# Fitting a minibinder around a glutamine on a DUF4376 protein

A glutamine stands out on one helix of this bacterial DUF4376 domain-containing protein. Its side chain can both donate and accept hydrogen bonds, while many of its neighbours are nonpolar alanines, leucines and a valine. A 63-residue minibinder was modelled against this patch.

The target sequence: MYAVYVKIDGERNITMVNSDTFLGDPVPEGWIKVDEGTGDAYFLAQNNYLPQPLVTDDGKYRWRLDGSGQIVENDLTPTLDELKAVKRAEIAAARYAAEIAGIALNGALIRTDRESQALITGAALAASQSEDETYSVTWKAKSGFVTLSAAQVIAVAQAVRQHVQSSFDREAALQAAIDAAATEAELNGITW

The starting binder: MSDLFDIESNAKNASEEELKEAIKELEEKFGGLTPEEAPADYTVYKTFKEILKKRLKKKQEKR

Structure prediction before any mutation:
């Protein structure tokens, strides 16, 4: 025979479940007895007493202890603010995907991943500090190594910068629309 | 990387006359680009135009 105990927070959410077997004698302060029984559900109550984990993947408590001492389910319906937080993350992820997807330039795909952004920016800085028209740099592309002039490096870097800027400009507009949305229907209409 | 980069490459160490021809070729082949249809190509075209014009101005100042 095992006794099952829970701990609750200030809103009576159940934050812990355990059996008296693991809590000691006497049971520590703050633990509330809720049931007795036999078998693994009562012996390993911390894992087996309730049919789901105490906390959802997004950090909400699933159960509370009501005023009569019964375990009841919490309402997990998302609020508009919670839905907005999810949408903001989705839009930021879409912006990142578009940012790094590459750009079409002169019939070829130019990489725009963060490493490529950093490398082309550094190369363009070096090229812009040179007045020498014979300046060139060997650049590693998908198809092999190519030689780029200072002007070509600067031009590619500017194209990459414009792409990144337009990606962030689009995100900023959509994040502002999310902030302004007053209904779930308005929010659902905001997409990348 | 065909015609756009080739125009700039062929204008390295170019004479005043060759620079004028390079700018003319750039406008003929790429002057119709719009930023909406080909944003990267448009940006490169504008950048090359600015660079070639600077090179031309420097050649004209040395005369």
């Amino acid at each position: 025979m095992y006794a099952v105990y829970v701990k609750i927070d200030g809103e009576r959410n159940i934050t812990m479940v355990n059996s008296d077997t693991f809590l000691g004698d006497p049971v520590p302060e703050g633990w509330i007895k809720v049931d007795e029984g036999t078998g693994d559900a009562y012996f390993l109550a911390q894992n087996n007493y309730l049919p789901q984990p105490l906390v959802t993947d997004d950090g909400k408590y699933r159960w509370r202890l009501d005023g009569s001492g019964q375990i009841v389910e919490n309402d997990l319906t998302p609020t508009l603010d919670e839905l907005k937080a999810v949408k903001r993350a989705e839009i930021a992820a879409a912006r990142y995907a578009a940012e790094i997807a590459g750009i079409a330039l002169n019939g070829a795909l130019i990489r725009t991943d963060r490493e490529s952004q950093a490398l082309i920016t550094g190369a363009a800085l070096a090229a812009s500090q040179s007045e020498d028209e014979t300046y060139s740099v060997t650049w590693k592309a998908k198809s092999g190594f190519v030689t780029l002039s200072a002007a070509q490096v600067i031009a590619v870097a500017q194209a990459v910068r414009q792409h990144v800027q337009s990606s962030f400009d689009r995100e900023a507009a959509l994040q502002a629309a999310i902030d302004a949305a007053a209904t779930e229907a308005e929010l659902n209409g905001i997409t990348w | 990387m065909s015609d756009l980069f080739d125009i700039e490459s062929n204008a390295k160490n170019a004479s005043e006359e060759e620079l004028k021809e390079a700018i003319k070729e750039l406008e003929e082949k790429f002057g119709g680009l719009t930023p909406e249809e080909a944003p990267a190509d448009y940006t490169v075209y504008k950048t090359f135009k600015e660079i070639l014009k600077k090179r031309l101005k420097k050649k004209q100042e040395k005369r």

Structures and outcomes alike were computed rather than measured, so read every effect on binding as a prediction.

In the starting model, the binder's first helix gathered F5, E8 and S9 around that glutamine, target Q152. Its third helix laid A40, T43, V44, T47, F48 and I51 across the neighbouring surface, flanked by polar contacts from D41 and R55. Each mutant was made from the running best and compared with it.

## Target Q152 and the N106 loop

The first mutant combined E8S and S9F. Binder E8 had formed hydrogen bonds with target S149 and Q152 while resting against A151, and binder S9 had its own hydrogen bond to Q152. The result was a large predicted loss, and the starting design stayed in place. The mutant could not be positioned reliably on the target. Serine may have been too short to replace the glutamate, and a phenylalanine side chain cannot make serine's hydrogen bond, but the two effects were not separated.

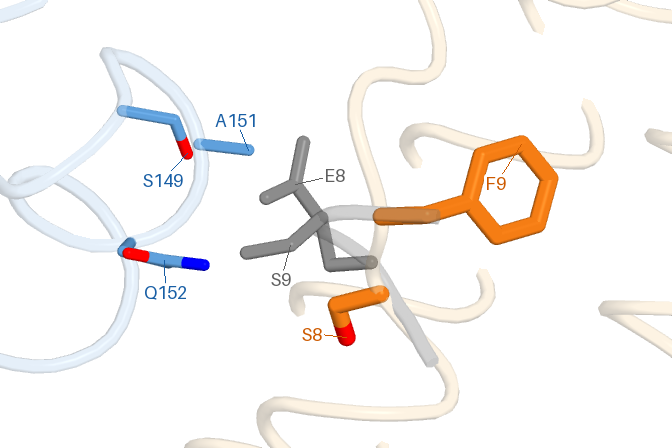
E8S and S9F overlaid on the earlier pose near target S149, A151 and Q152, with old side chains in gray, new ones in orange and target residues in blue. Throughout, dashed lines are the polar contacts of just the one model drawn; the discussion ignores those that don't recur across predictions.

D3N changed a residue in the binder's opening loop that only grazed target N106. Predicted binding improved, and this mutant became the running best. The asparagine brushed N106 just as lightly, so the contacts did not explain the gain. Removing a negative charge while keeping nearly the same shape may have suited the loop.

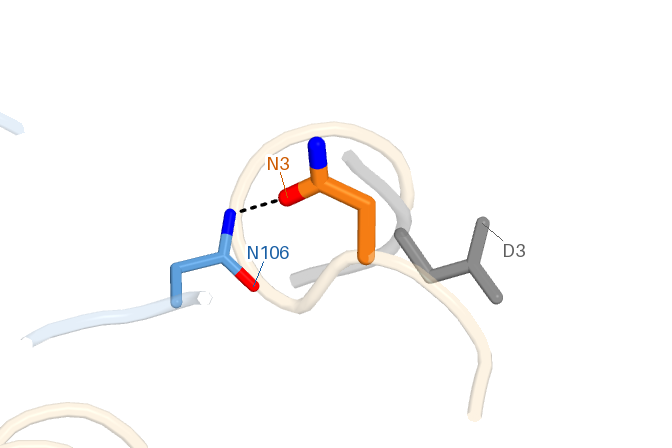
D3N beside target N106.

## In and around the third helix

E37K reversed a charge in the loop before the binder's third helix, where the glutamate had no lasting contact with the target. The mutant ranked far lower and was dropped. No dependable complex emerged, and no direct contact of E37 accounted for that. An effect on the binder's own fold or charge balance is possible.

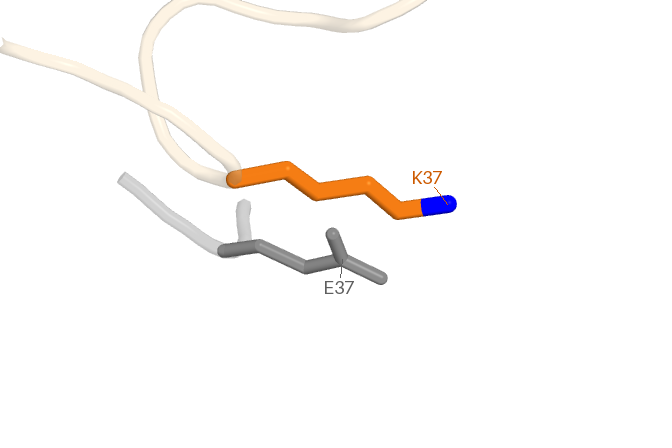
E37K overlaid on the earlier pose, with no target residue near enough to draw.

E50K made the same substitution within the third helix, at another glutamate without a regular target partner. Predicted binding was greatly reduced, so E50 stayed. The binder's placement became uncertain, again for reasons the contacts did not reveal.

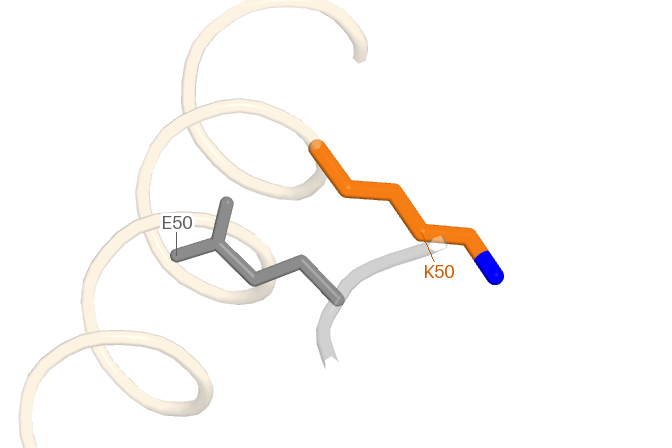
E50K superimposed on the earlier pose, with no target residue in drawing range.

K12Q and D41Y came together. Binder K12, in a loop, had skimmed target E133 and T134, while binder D41 had leaned on target L105 and formed a hydrogen bond with the backbone of N106. The pair was predicted to be very harmful and was discarded. There was no trustworthy arrangement to inspect. A bulky tyrosine probably could not reproduce the short aspartate's backbone bond, though K12Q may have contributed.

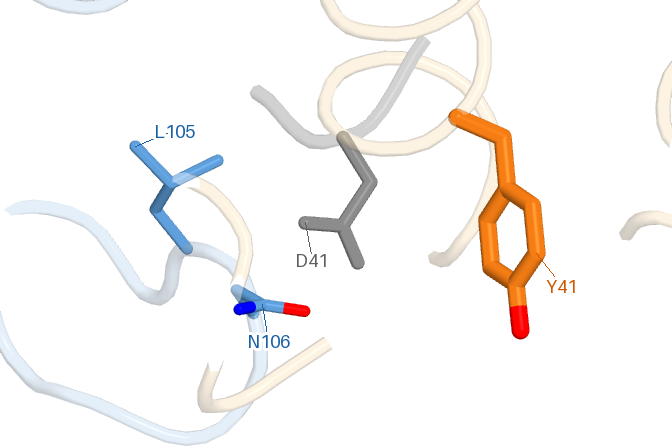
D41Y laid onto the earlier pose beside target L105 and N106.

Another mutant paired K12R, at that same lightly touching lysine, with V44P. Binder V44 had nestled against target L105 and A155. A large predicted loss followed, and neither edit was kept. The model found no convincing way to seat the binder. Proline lacks the backbone hydrogen that helps hold a helix together, which makes V44P the likelier cause, although it was never tested alone.

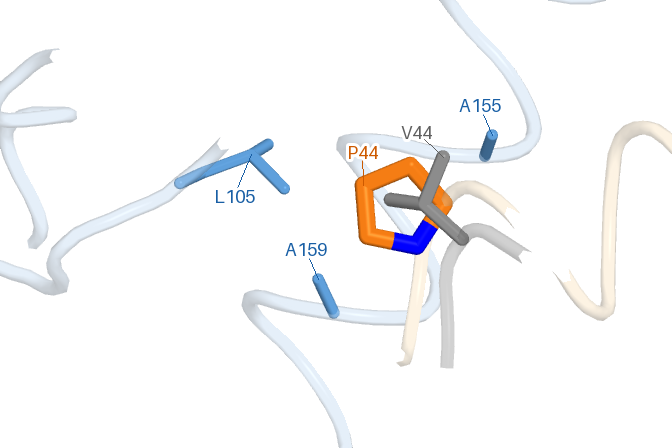
V44P overlaid on the earlier pose among target L105, A155 and A159.

## The nonpolar patch beside Q152

F5L and A40S altered both contacting helices. In the running best, binder F5 lay against target L105, N106, L148, Q152 and V156, with a backbone hydrogen bond to Q152. Binder A40 also touched L105. This mutant ranked far lower and was set aside. Its new contacts were too uncertain to read. Leucine may have covered the patch less fully than the flat ring, and serine put a hydroxyl beside a nonpolar side chain, so either edit could have mattered.

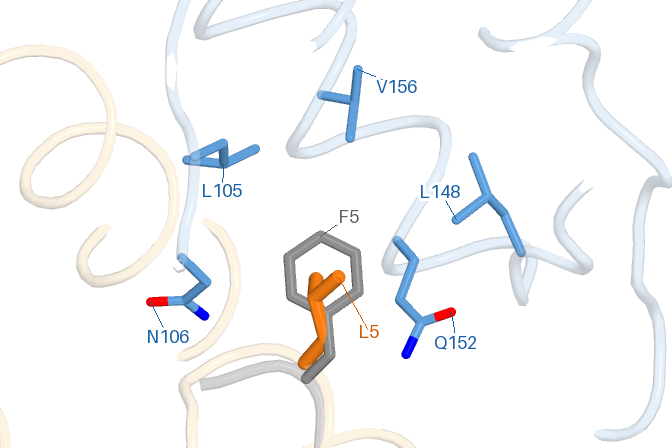
F5L with target L105, N106, L148, Q152 and V156.

F5T replaced the same ring, with nothing else changed. Predicted binding fell sharply, and F5 was retained. The mutant had no well-defined position on the target. Small, partly polar threonine probably could not span target L105, L148 and V156 as phenylalanine had.

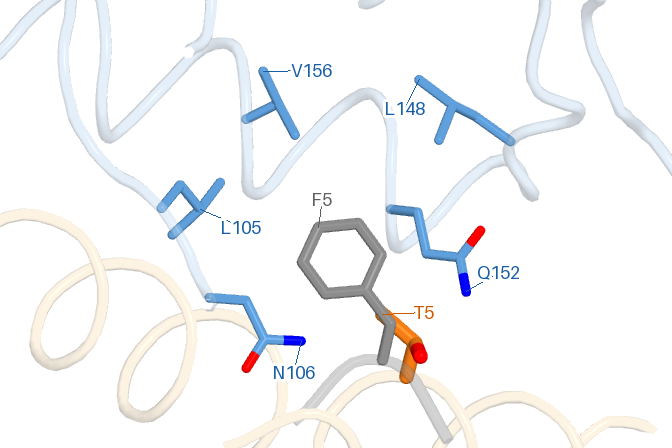
F5T shown against target L105, N106, L148, Q152 and V156.

F5W enlarged the ring on that patch, while the accompanying S9Q lengthened a binder side chain that had bonded to target Q152. Together they brought a large predicted loss, leaving the running best as it was. No reliable binding geometry remained. Two larger residues may have crowded the space around Q152, but this mutant could not show whether tryptophan alone would fit.

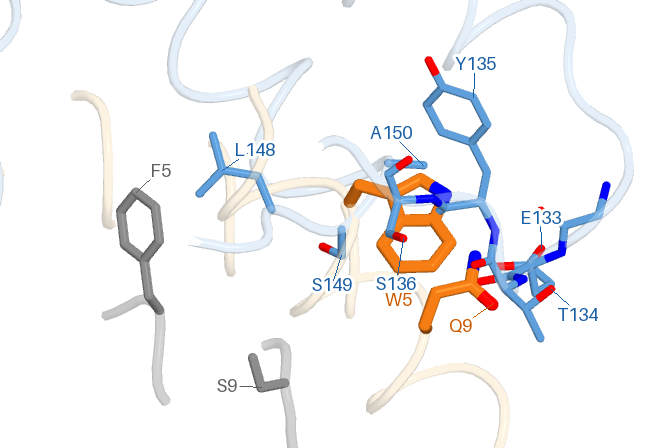
F5W and S9Q laid onto the earlier pose, with target residues including E133, T134, Y135, L148 and S149.

## The interface rim and the binder beyond it

A22V, in the binder's second helix, was combined with K62E, near the end of its third. Neither original residue had a persistent contact with the target. The mutant ranked higher, and both edits joined D3N in the running best. The new side chains did not engage the target either, leaving the gain unexplained by contacts. Valine might have improved the binder's internal packing, or glutamate its charge balance, but neither could be credited alone.

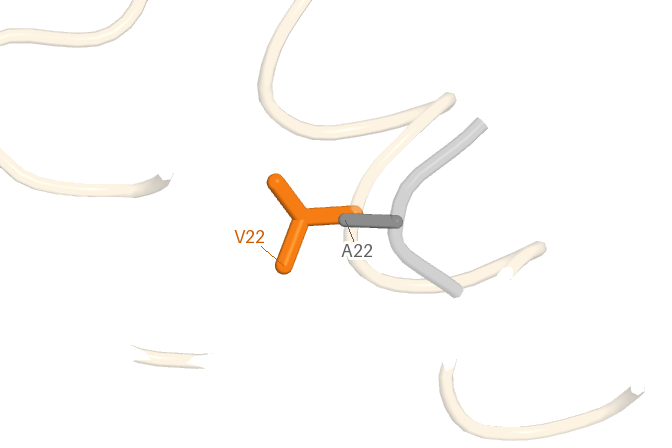
A22V, with no target residue close enough to show.

E37K was then tried on this updated binder, where the loop glutamate still had no stable target contact. It was again predicted to be very harmful and was not carried forward. The complex was once more poorly defined. Together with E50K, this suggested that some glutamates matter indirectly, perhaps by supporting the binder's shape.

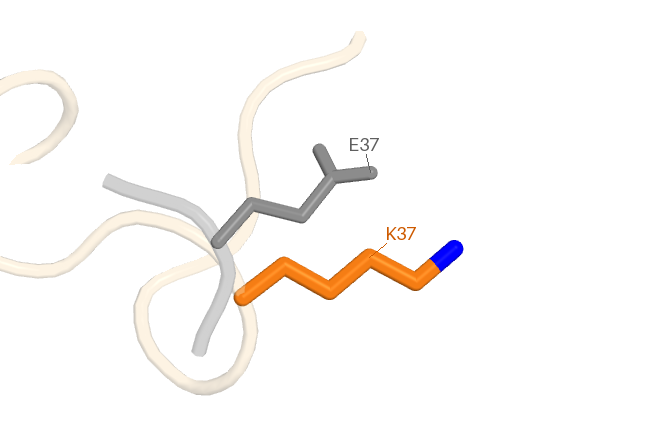
E37K placed on the earlier design's pose, with no target residue close enough to appear.

A40Q put a long polar side chain on the binder's third helix, where alanine had sat against target I103 and L105. Predicted binding was much reduced, and alanine stayed. The model could not settle on a placement. A methyl group probably suited the close approach to this nonpolar strand better than an amide did. The earlier mutant containing A40S was consistent with that idea, though it had also lost F5.

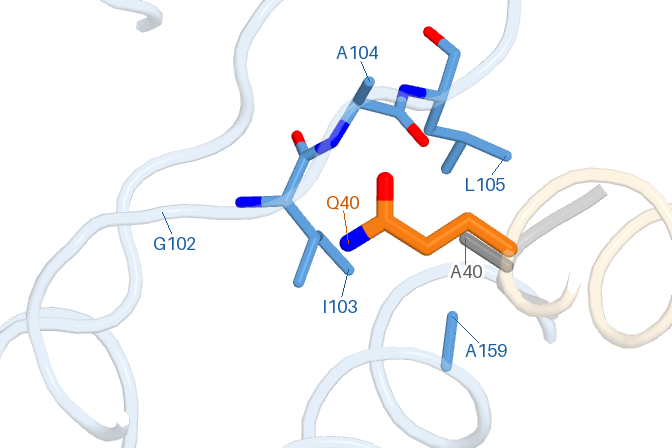
A40Q overlaid on the earlier pose near target G102, I103, A104, L105 and A159.

N10K added a positive charge to the binder's first helix, at an asparagine with no sustained target contact. The edit gave a predicted gain and entered the running best. Lysine found no steady partner on the target, and binder F5 stopped touching target N106, neither of which explained the improvement. Lysine favours helices more than asparagine does, so it may have steadied the segment carrying F5, E8 and S9. Added positive charge was evidently not always penalised.

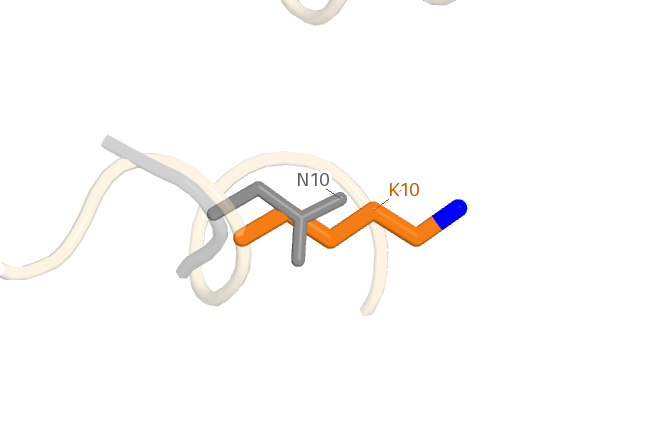
N10K, with no target residue within drawing distance.

## From target L105 to the E133 loop

F5I kept binder position 5 nonpolar but removed the ring, which now contacted target L105, L148, Q152 and V156 alongside the backbone hydrogen bond to Q152. The mutant ranked far lower and was rejected. Its location on the target was unresolved. Nonpolar character alone seemed insufficient, and the reach and flat shape of phenylalanine probably mattered too.

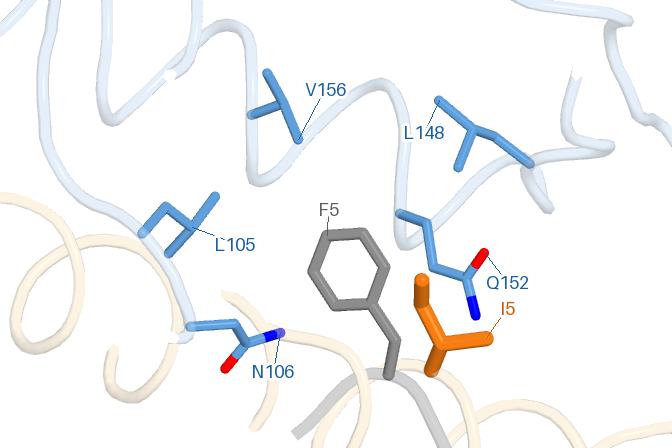
F5I superimposed on the earlier pose with target L105, N106, L148, Q152 and V156.

R55F replaced an arginine on the binder's third helix that had rested against target E133 and formed a salt bridge with it. The predicted loss was large, so R55 was kept. No credible bound arrangement was found. Phenylalanine cannot pair with a negative charge, and the edit likely removed an anchor at this end of the interface.

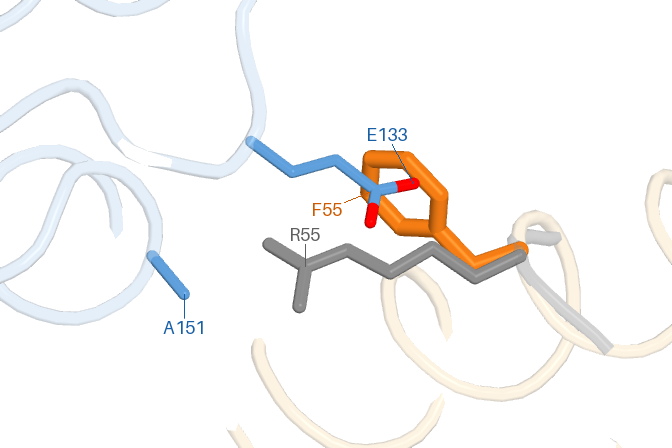
R55F laid onto the earlier pose near target E133 and A151.

## The whole interface

The best design overall carried D3N, N10K, A22V and K62E, and it ranked far higher than the start, with a confidently predicted interface.

Its sequence: MSNLFDIESKAKNASEEELKEVIKELEEKFGGLTPEEAPADYTVYKTFKEILKKRLKKKQEER

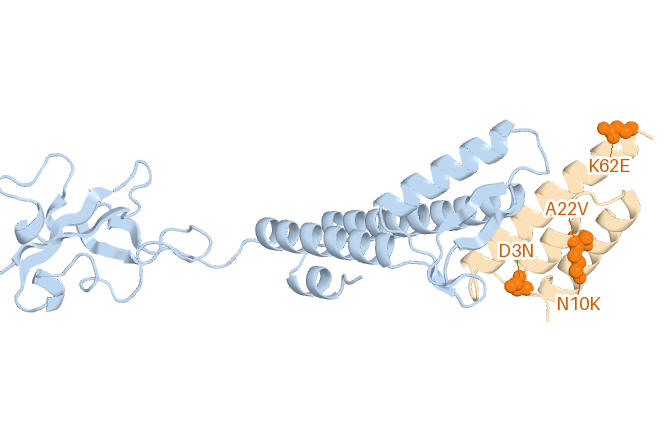
The final complex, with the target in pale blue, the binder in pale orange and side chains that differ from the start as orange spheres.

For this target, the predictions favoured phenylalanine at binder position 5, covering target L105, L148 and V156. Beside it they favoured the hydrogen-bonding pair of binder E8 and S9 around target Q152, although these were only edited in combinations. On the third helix, the preferred design had a small alanine at 40 against the target's strand, aspartate at 41 for the N106 backbone, nonpolar valine at 44, and positively charged arginine at 55 opposite target E133. Binder T43, T47, F48 and I51 covered the target helix between A151 and A159, but were never varied.

The predictions argued against replacing the F5 ring with a smaller side chain, crowding position 40, removing the salt bridge, or turning binder E37 or E50 into lysine. Less directly, they disfavoured bulky residues at 9 and 41 and proline within the contacting helix. What they favoured was an intact set of central contacts, with refinements at positions that touched the target lightly or had no steady contact with it.